The target is the ATPase component of a tungstate ABC transporter from Bacillota, possibly a single domain of that protein.

Target sequence: MKIEVVNAVKEYAGRKVLDIEHMVFKEGSIYGILGLNGSGKSTLLQSIAGFNKLNEGEIIYDGKDFNKVKDKISMMTQRPLLFNCSAGENIIMGLKFRKTPRKTVDARFEKYIKYFNINEILNKNGKRLSGGETQKVALFRTVILESDVIILDEPTASMDIESTLASETLIKDIMEDKRTVIFVTHDFYQAERIADYVIFMDKGKIIEQGETDNIFNNPKNAKVKMMLNK

Starting nanobody, numbered sequentially along the chain: QVQLVESGGGLVQPGRSLRLSCAASGYEGRFLYMAWYRQAPGKQRELVASIASNGSTYYADSVKGRFTISRDNGKNTVYLQMNSLKPEDTAVYYCNVGFGKYWGQGTQVTVSS

Backbone model:
Amino acid sequence: MKIEVVNAVKEYAGRKVLDIEHMVFKEGSIYGILGLNGSGKSTLLQSIAGFNKLNEGEIIYDGKDFNKVKDKISMMTQRPLLFNCSAGENIIMGLKFRKTPRKTVDARFEKYIKYFNINEILNKNGKRLSGGETQKVALFRTVILESDVIILDEPTASMDIESTLASETLIKDIMEDKRTVIFVTHDFYQAERIADYVIFMDKGKIIEQGETDNIFNNPKNAKVKMMLNK
Amino acid sequence: QVQLVESGGGLVQPGRSLRLSCAASGYEGRFLYMAWYRQAPGKQRELVASIASNGSTYYADSVKGRFTISRDNGKNTVYLQMNSLKPEDTAVYYCNVGFGKYWGQGTQVTVSS
């Protein structure tokens, strides 16, 4: 699914937190969104996911508005909340709400569980998981929906290195010609490893964007050079 | 109506083996996750071993290398092979399926001289 952001302004208490003239997320691609805290990264993801409304401008999804495509978009928020039920139930709950055929639920669970080392926790209450365990369950729950747009706000935060690398492999392995993955990370090496394109944000604006290797090898913006230590 | 039937418990000497089984009926399709728990007198129920539908397993540290969980392909039956049994393994063993939803009645395992 192609996503276009056009003249987007988002304000809170009279302050602009997004001010974006134009950007495009190509279908079949992984986009990494980078920048310092307070740069508007999470607000942008929430706007694309339909969790807030822009003050000005629009977001266009394959030439359509959000209401036409909302069932094809899934988001993992920065601090995911699990329901008061088992971790296993949390993972499949969205598929149950959609009345997904049981054979499909089973096949998807079997397909994705290999990326997670969570058999010990599947019966544990989702409210009693560690931060890393919560992130694993939330990522699994998001990916198992197999949406056309998958939005991930710091999906590997609180994970150990082994789980982080397994999650990165999952993100690459779920790619299809029509799927768009957009993720926020503070780990520039993670974006370098898995993103096709990177977008650097500062103060609600895009300050540099392009193909990952081009930007990481030859950043143009002075602030991006500083963040990449170039 | 889902029903779970455990079998294979009993009284054995230390160092011997038992094989537990649990057959689930009244459920269409496969359970995604099947587990064995145990409860010793006066203690809380604890996870012993589990197996997901893709064959991946987990074992509690107290049983690693001694116990093996398995499941029958195409059936909702889970097994626990318990080797090198110790007195500390004495408990009621329960099977669980459906992410904590369905529990068996339990089978007694007693390891004693």

Every structure and binding outcome described here is a computational prediction, not a measurement.

In this binder, F99→A is predicted to reduce binding severely. In the starting design, F99 of CDR3 rests against target residues G88, I92, F109 and L122, a largely nonpolar surface well suited to an aromatic ring. Alanine leaves only a methyl group there, and the mutant cannot be placed on the target with any confidence. The ring therefore appears to anchor the complex, and the starting design remains the current lead.

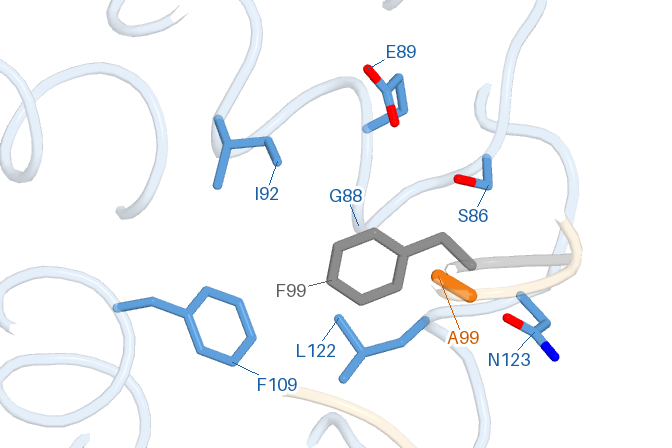
F99→A laid onto the earlier pose near target G88, I92, F109 and L122, with the old side chain in gray, the new one in orange and target residues in blue. Only one of the repeated predictions is pictured each time, with dashes for its possible hydrogen bonds; the text follows the consensus of the predictions, so the two can differ.

Modelled binding after Y33→S/A52→S moves sharply downward relative to the current lead. Y33 in CDR1 donates a hydrogen bond to the backbone of target N119 and lies against N119, L122 and N123, whereas A52 in CDR2 only grazes target I113 and N119. No reliable bound arrangement emerges with the two serines. Losing the bulk of the tyrosine is a plausible cause, although the substitutions cannot be judged separately, and neither is kept.

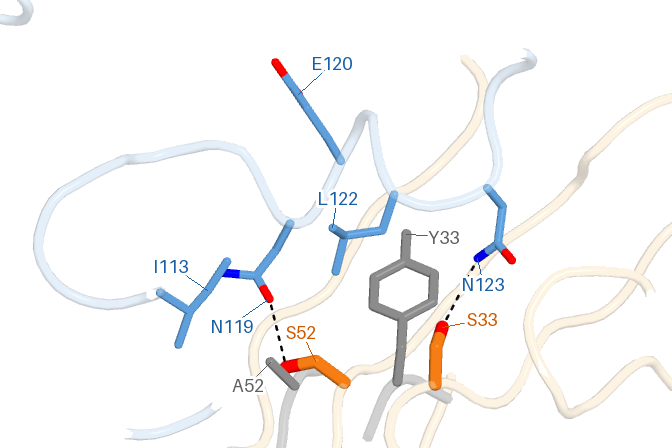
Y33→S/A52→S, shown with target I113, N119, E120, L122 and N123.

When introduced into this binder, Y33→L/T57→A has little effect on predicted binding. Leucine retains the contact with target L122 but gives up the hydrogen bond and the packing against N119 and N123. Position 57 in CDR2 is marginal to target N119 as either threonine or alanine. The comparison with the serine mutant suggests that nonpolar contact with L122 matters more at position 33 than the tyrosine hydroxyl does, though each mutant carries a second change. The current lead is unchanged.

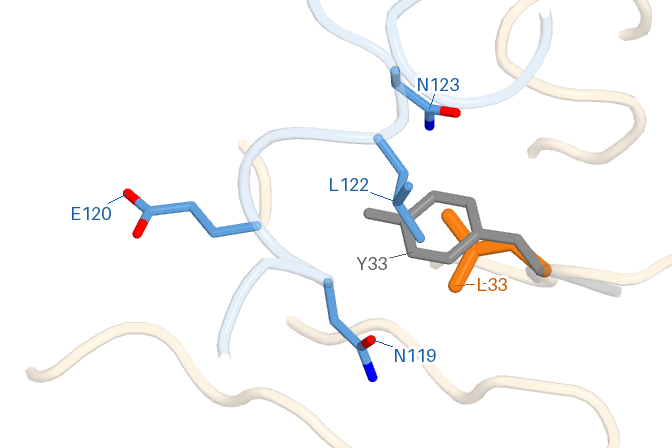
Y33→L, shown with target N119, E120, L122 and N123.

With Y27→D/F99→D on the binder, computed binding is far down against the current lead. Y27 in CDR1 lies along target R102 and hydrogen-bonds to it, while F99 covers the nonpolar patch around target F109. The model finds no convincing placement for the mutant. Burying a carboxylate in that patch should be costly, and removal of the ring was already damaging by itself, so position 99 could explain the whole result. The contribution of D27 is unresolved, and both substitutions are discarded.

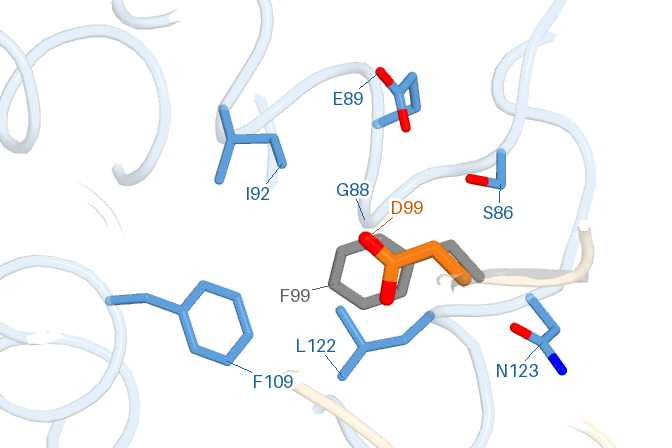
F99→D laid onto the earlier pose, with target G88, I92, F109 and L122 among the residues drawn.

For N96→S, the prediction is that binding improves greatly. Binder N96, at the base of CDR3, forms a hydrogen bond to N123 in a target loop, whereas the serine makes only slight contact with that residue in this mutant. These contacts do not explain the gain. One possibility is that a smaller polar side chain relieves crowding around target N123, which binder Y37 and the G100 backbone also engage. S96 is carried forward in the new lead.

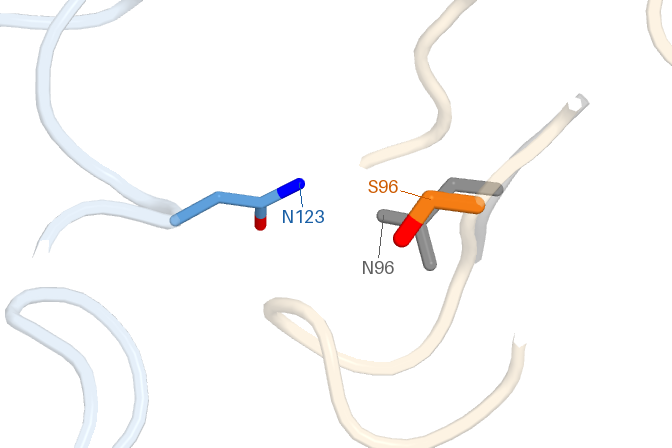
N96→S, shown with target N123.

In this binder, A52→L/G98→Y is expected to boost binding. Where alanine hardly reached the target, L52 sits against F109 and E110 on a target helix. G98 in CDR3 had no persistent contact, and the tyrosine replacing it hydrogen-bonds to target K96. Both larger side chains plausibly help, but no mutant separates their contributions.

The surrounding contacts shift as well. Binder L32 now meets target E110, the backbone of binder N54 hydrogen-bonds to the same glutamate, and framework Y37 gains packing against target N123. In exchange, binder R30 loses its salt bridge to E110, and Y33 loses both its hydrogen bond and its packing at target N119. The modelled balance is favorable, so L52 and Y98 join S96 in the current lead.

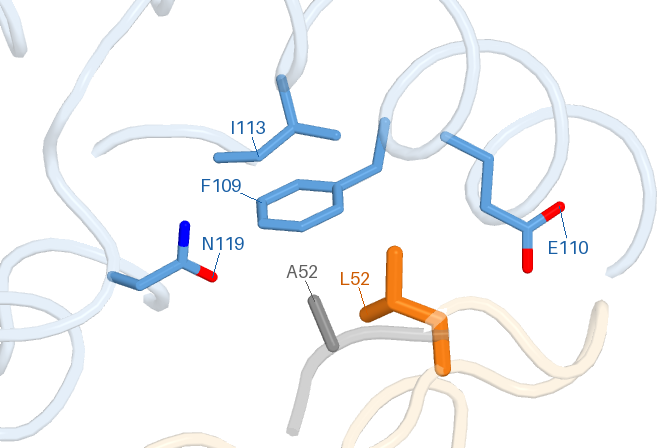
A52→L, shown with target F109, E110, I113 and N119.

Modelled binding after R30→N moves neither up nor down to any appreciable degree. With its salt bridge already gone, R30 in CDR1 merely brushes target R102, and asparagine does the same. Binder F99 picks up a contact with target E89, without evident benefit. Position 30 now appears peripheral, and the current lead retains arginine.

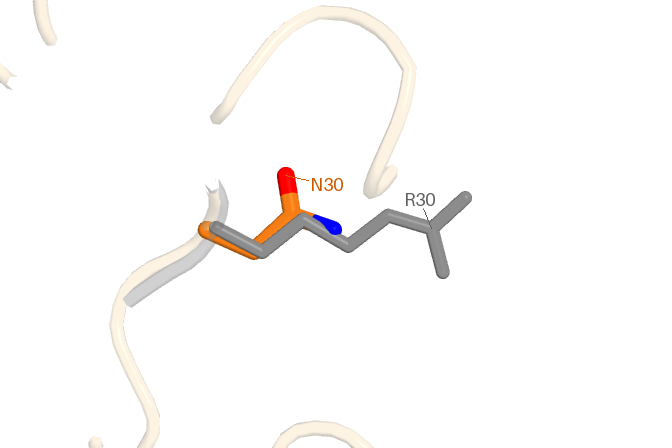
R30→N, with no target residue near enough to be drawn.

When introduced alone, Y27→D impairs predicted binding to the target. In the current lead, Y27 has only a glancing contact with target R102. Aspartate might be expected to pair with that arginine, yet it forms no lasting contact with the target, and a new hydrogen bond from the binder R30 backbone to R102 does not compensate. So small a lost contact hardly accounts for the decline, and the tyrosine may also help to shape CDR1. Y27 is retained.

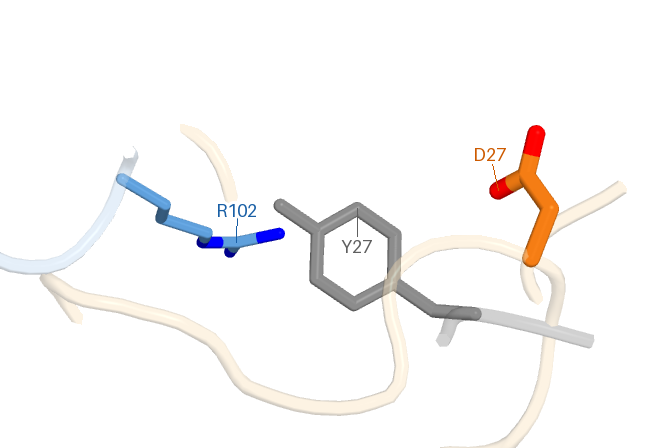
Y27→D, shown with target R102.

With F99→I on the binder, computed binding falls far below that of the current lead. Here F99 lies against target G88, F109 and L122, and its backbone hydrogen-bonds to S86 in a target loop. The isoleucine mutant has no dependable bound geometry, so hydrophobicity alone seems insufficient. A flat ring probably fits against the glycine and its nonpolar neighbors in a way that a shorter, β-branched side chain cannot. Phenylalanine stays.

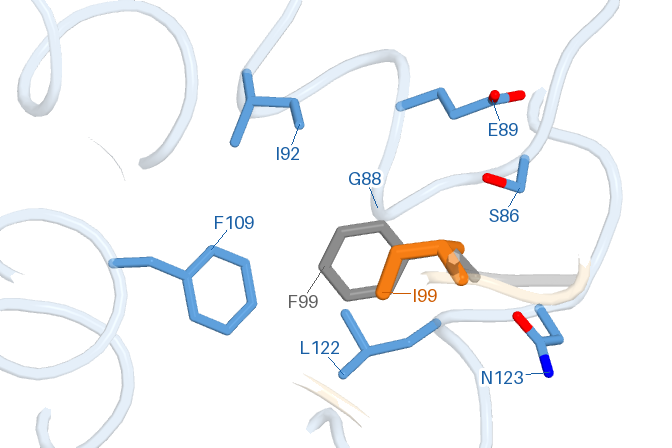
F99→I, with target S86, G88, I92, F109 and L122 among the residues drawn.

For Y98→D/F99→Y, the prediction is that binding deteriorates markedly. The mutant replaces the tyrosine that hydrogen-bonds to target K96 and adds a hydroxyl to the ring facing target G88, F109 and L122, and its placement becomes uncertain. Aspartate may be too short to reach the lysine, or the added hydroxyl may lack room and a polar partner. Either could be responsible, and neither substitution is carried forward.

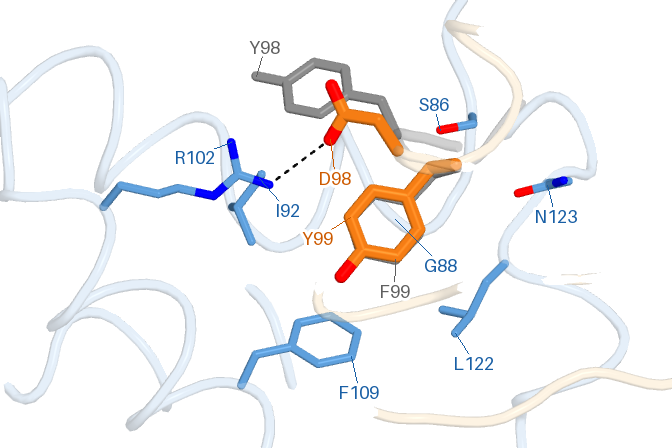
Y98→D/F99→Y, with target G88, I92, R102, F109 and L122 among the residues drawn.

In this binder, F99→N/G100→D is predicted to reduce binding drastically. In the current lead, these adjacent CDR3 residues supply the aromatic packing and backbone hydrogen bonds to target S86 and N123, respectively. The mutant yields no trustworthy complex. A polar amide is a poor substitute for the ring, in keeping with the other replacements of F99, so the effect of D100 cannot be read from this pair. Both are rejected.

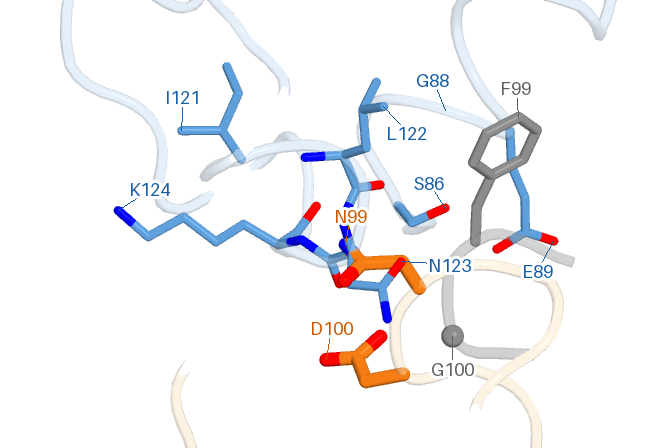
F99→N/G100→D laid onto the earlier pose, with target S86, G88, L122 and N123 among the residues drawn.

Modelled binding after Y58→R moves steeply downward. Y58 in CDR2 lies across target N119 and E120 and hydrogen-bonds to the glutamate. Arginine could in principle form a salt bridge there, but the mutant settles into no well-supported position. The site seems to need a rigid ring with a suitably placed hydroxyl more than a complementary charge, and the current lead keeps Y58.

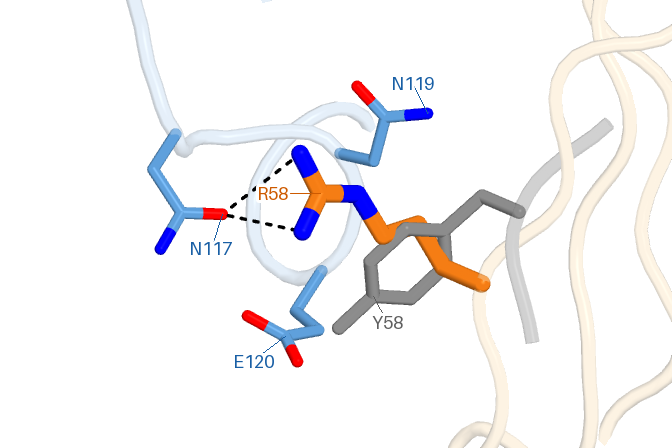
Y58→R, shown with target N117, N119 and E120.

When introduced into this binder, G100→H strongly impairs predicted binding. The glycine contacts target N123 through a backbone hydrogen bond, and with histidine the binding mode is no longer well defined. A side chain here may collide with the target or disfavor the loop conformation that presents both this backbone and the neighboring F99. Glycine is retained.

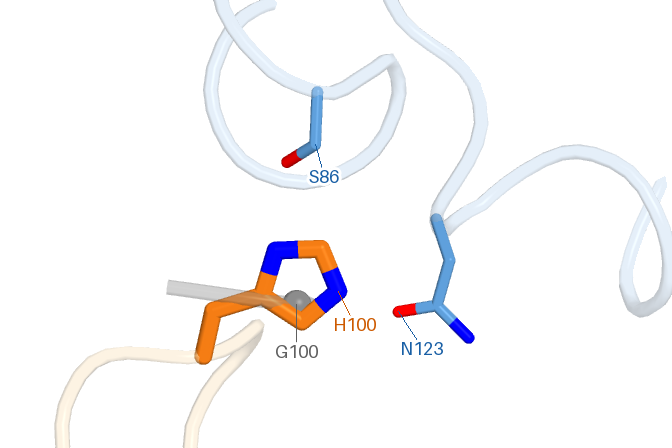
G100→H, shown with target S86 and N123.

With S53→Y/Y58→K on the binder, computed binding is far down against the current lead. S53 in CDR2 hydrogen-bonds to target E110, and Y58 engages target N119 and E120. The model cannot confidently dock the mutant. Lysine, like arginine, replaces the ring with a flexible cation, which may be enough to explain the loss. Tyrosine could also crowd E110, but its effect is not isolated. Neither substitution is adopted.

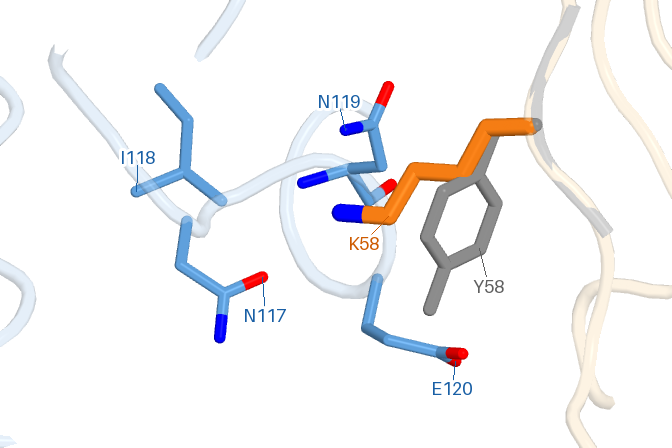
Y58→K laid onto the earlier pose, shown with target N117, I118, N119 and E120.

The best design overall carries A52→L/N96→S/G98→Y. It is predicted to bind far better than the starting nanobody, and its interface is modelled with confidence. In this complex, binder S96 does form a hydrogen bond to target N123.

Final sequence: QVQLVESGGGLVQPGRSLRLSCAASGYEGRFLYMAWYRQAPGKQRELVASILSNGSTYYADSVKGRFTISRDNGKNTVYLQMNSLKPEDTAVYYCSVYFGKYWGQGTQVTVSS

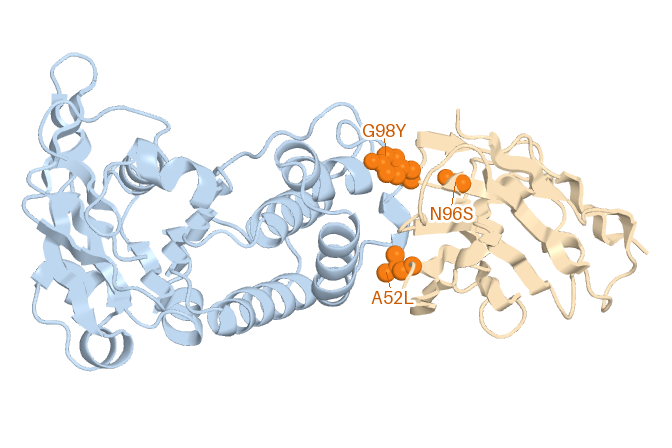
The whole final complex, with the target in pale blue, the binder in pale orange and the side chains that differ from the start as orange spheres.

The predictions favor a binder that places phenylalanine at position 99 against target G88, F109 and L122, followed by glycine at 100, with their backbones bonded to target S86 and N123. Around N123, they favor a small polar serine at binder position 96 alongside framework Y37. Tyrosine is preferred at 58, where it meets target N119 and E120. L52 against target F109 and E110 and Y98 reaching target K96 are favored as a pair, with binder L32, S53 and N54 completing the contacts around E110. Position 33 appears to accept either tyrosine or leucine against target L122, and positions 30 and 57 tolerate the changes tried.

The same predictions argue against small, branched or polar replacements for F99, a bulky side chain at 100, and serines at both 33 and 52. They also discourage exchanging binder tyrosines for charges merely because an opposite charge lies nearby, as with aspartate at 27 near target R102 or arginine at 58 near target E120.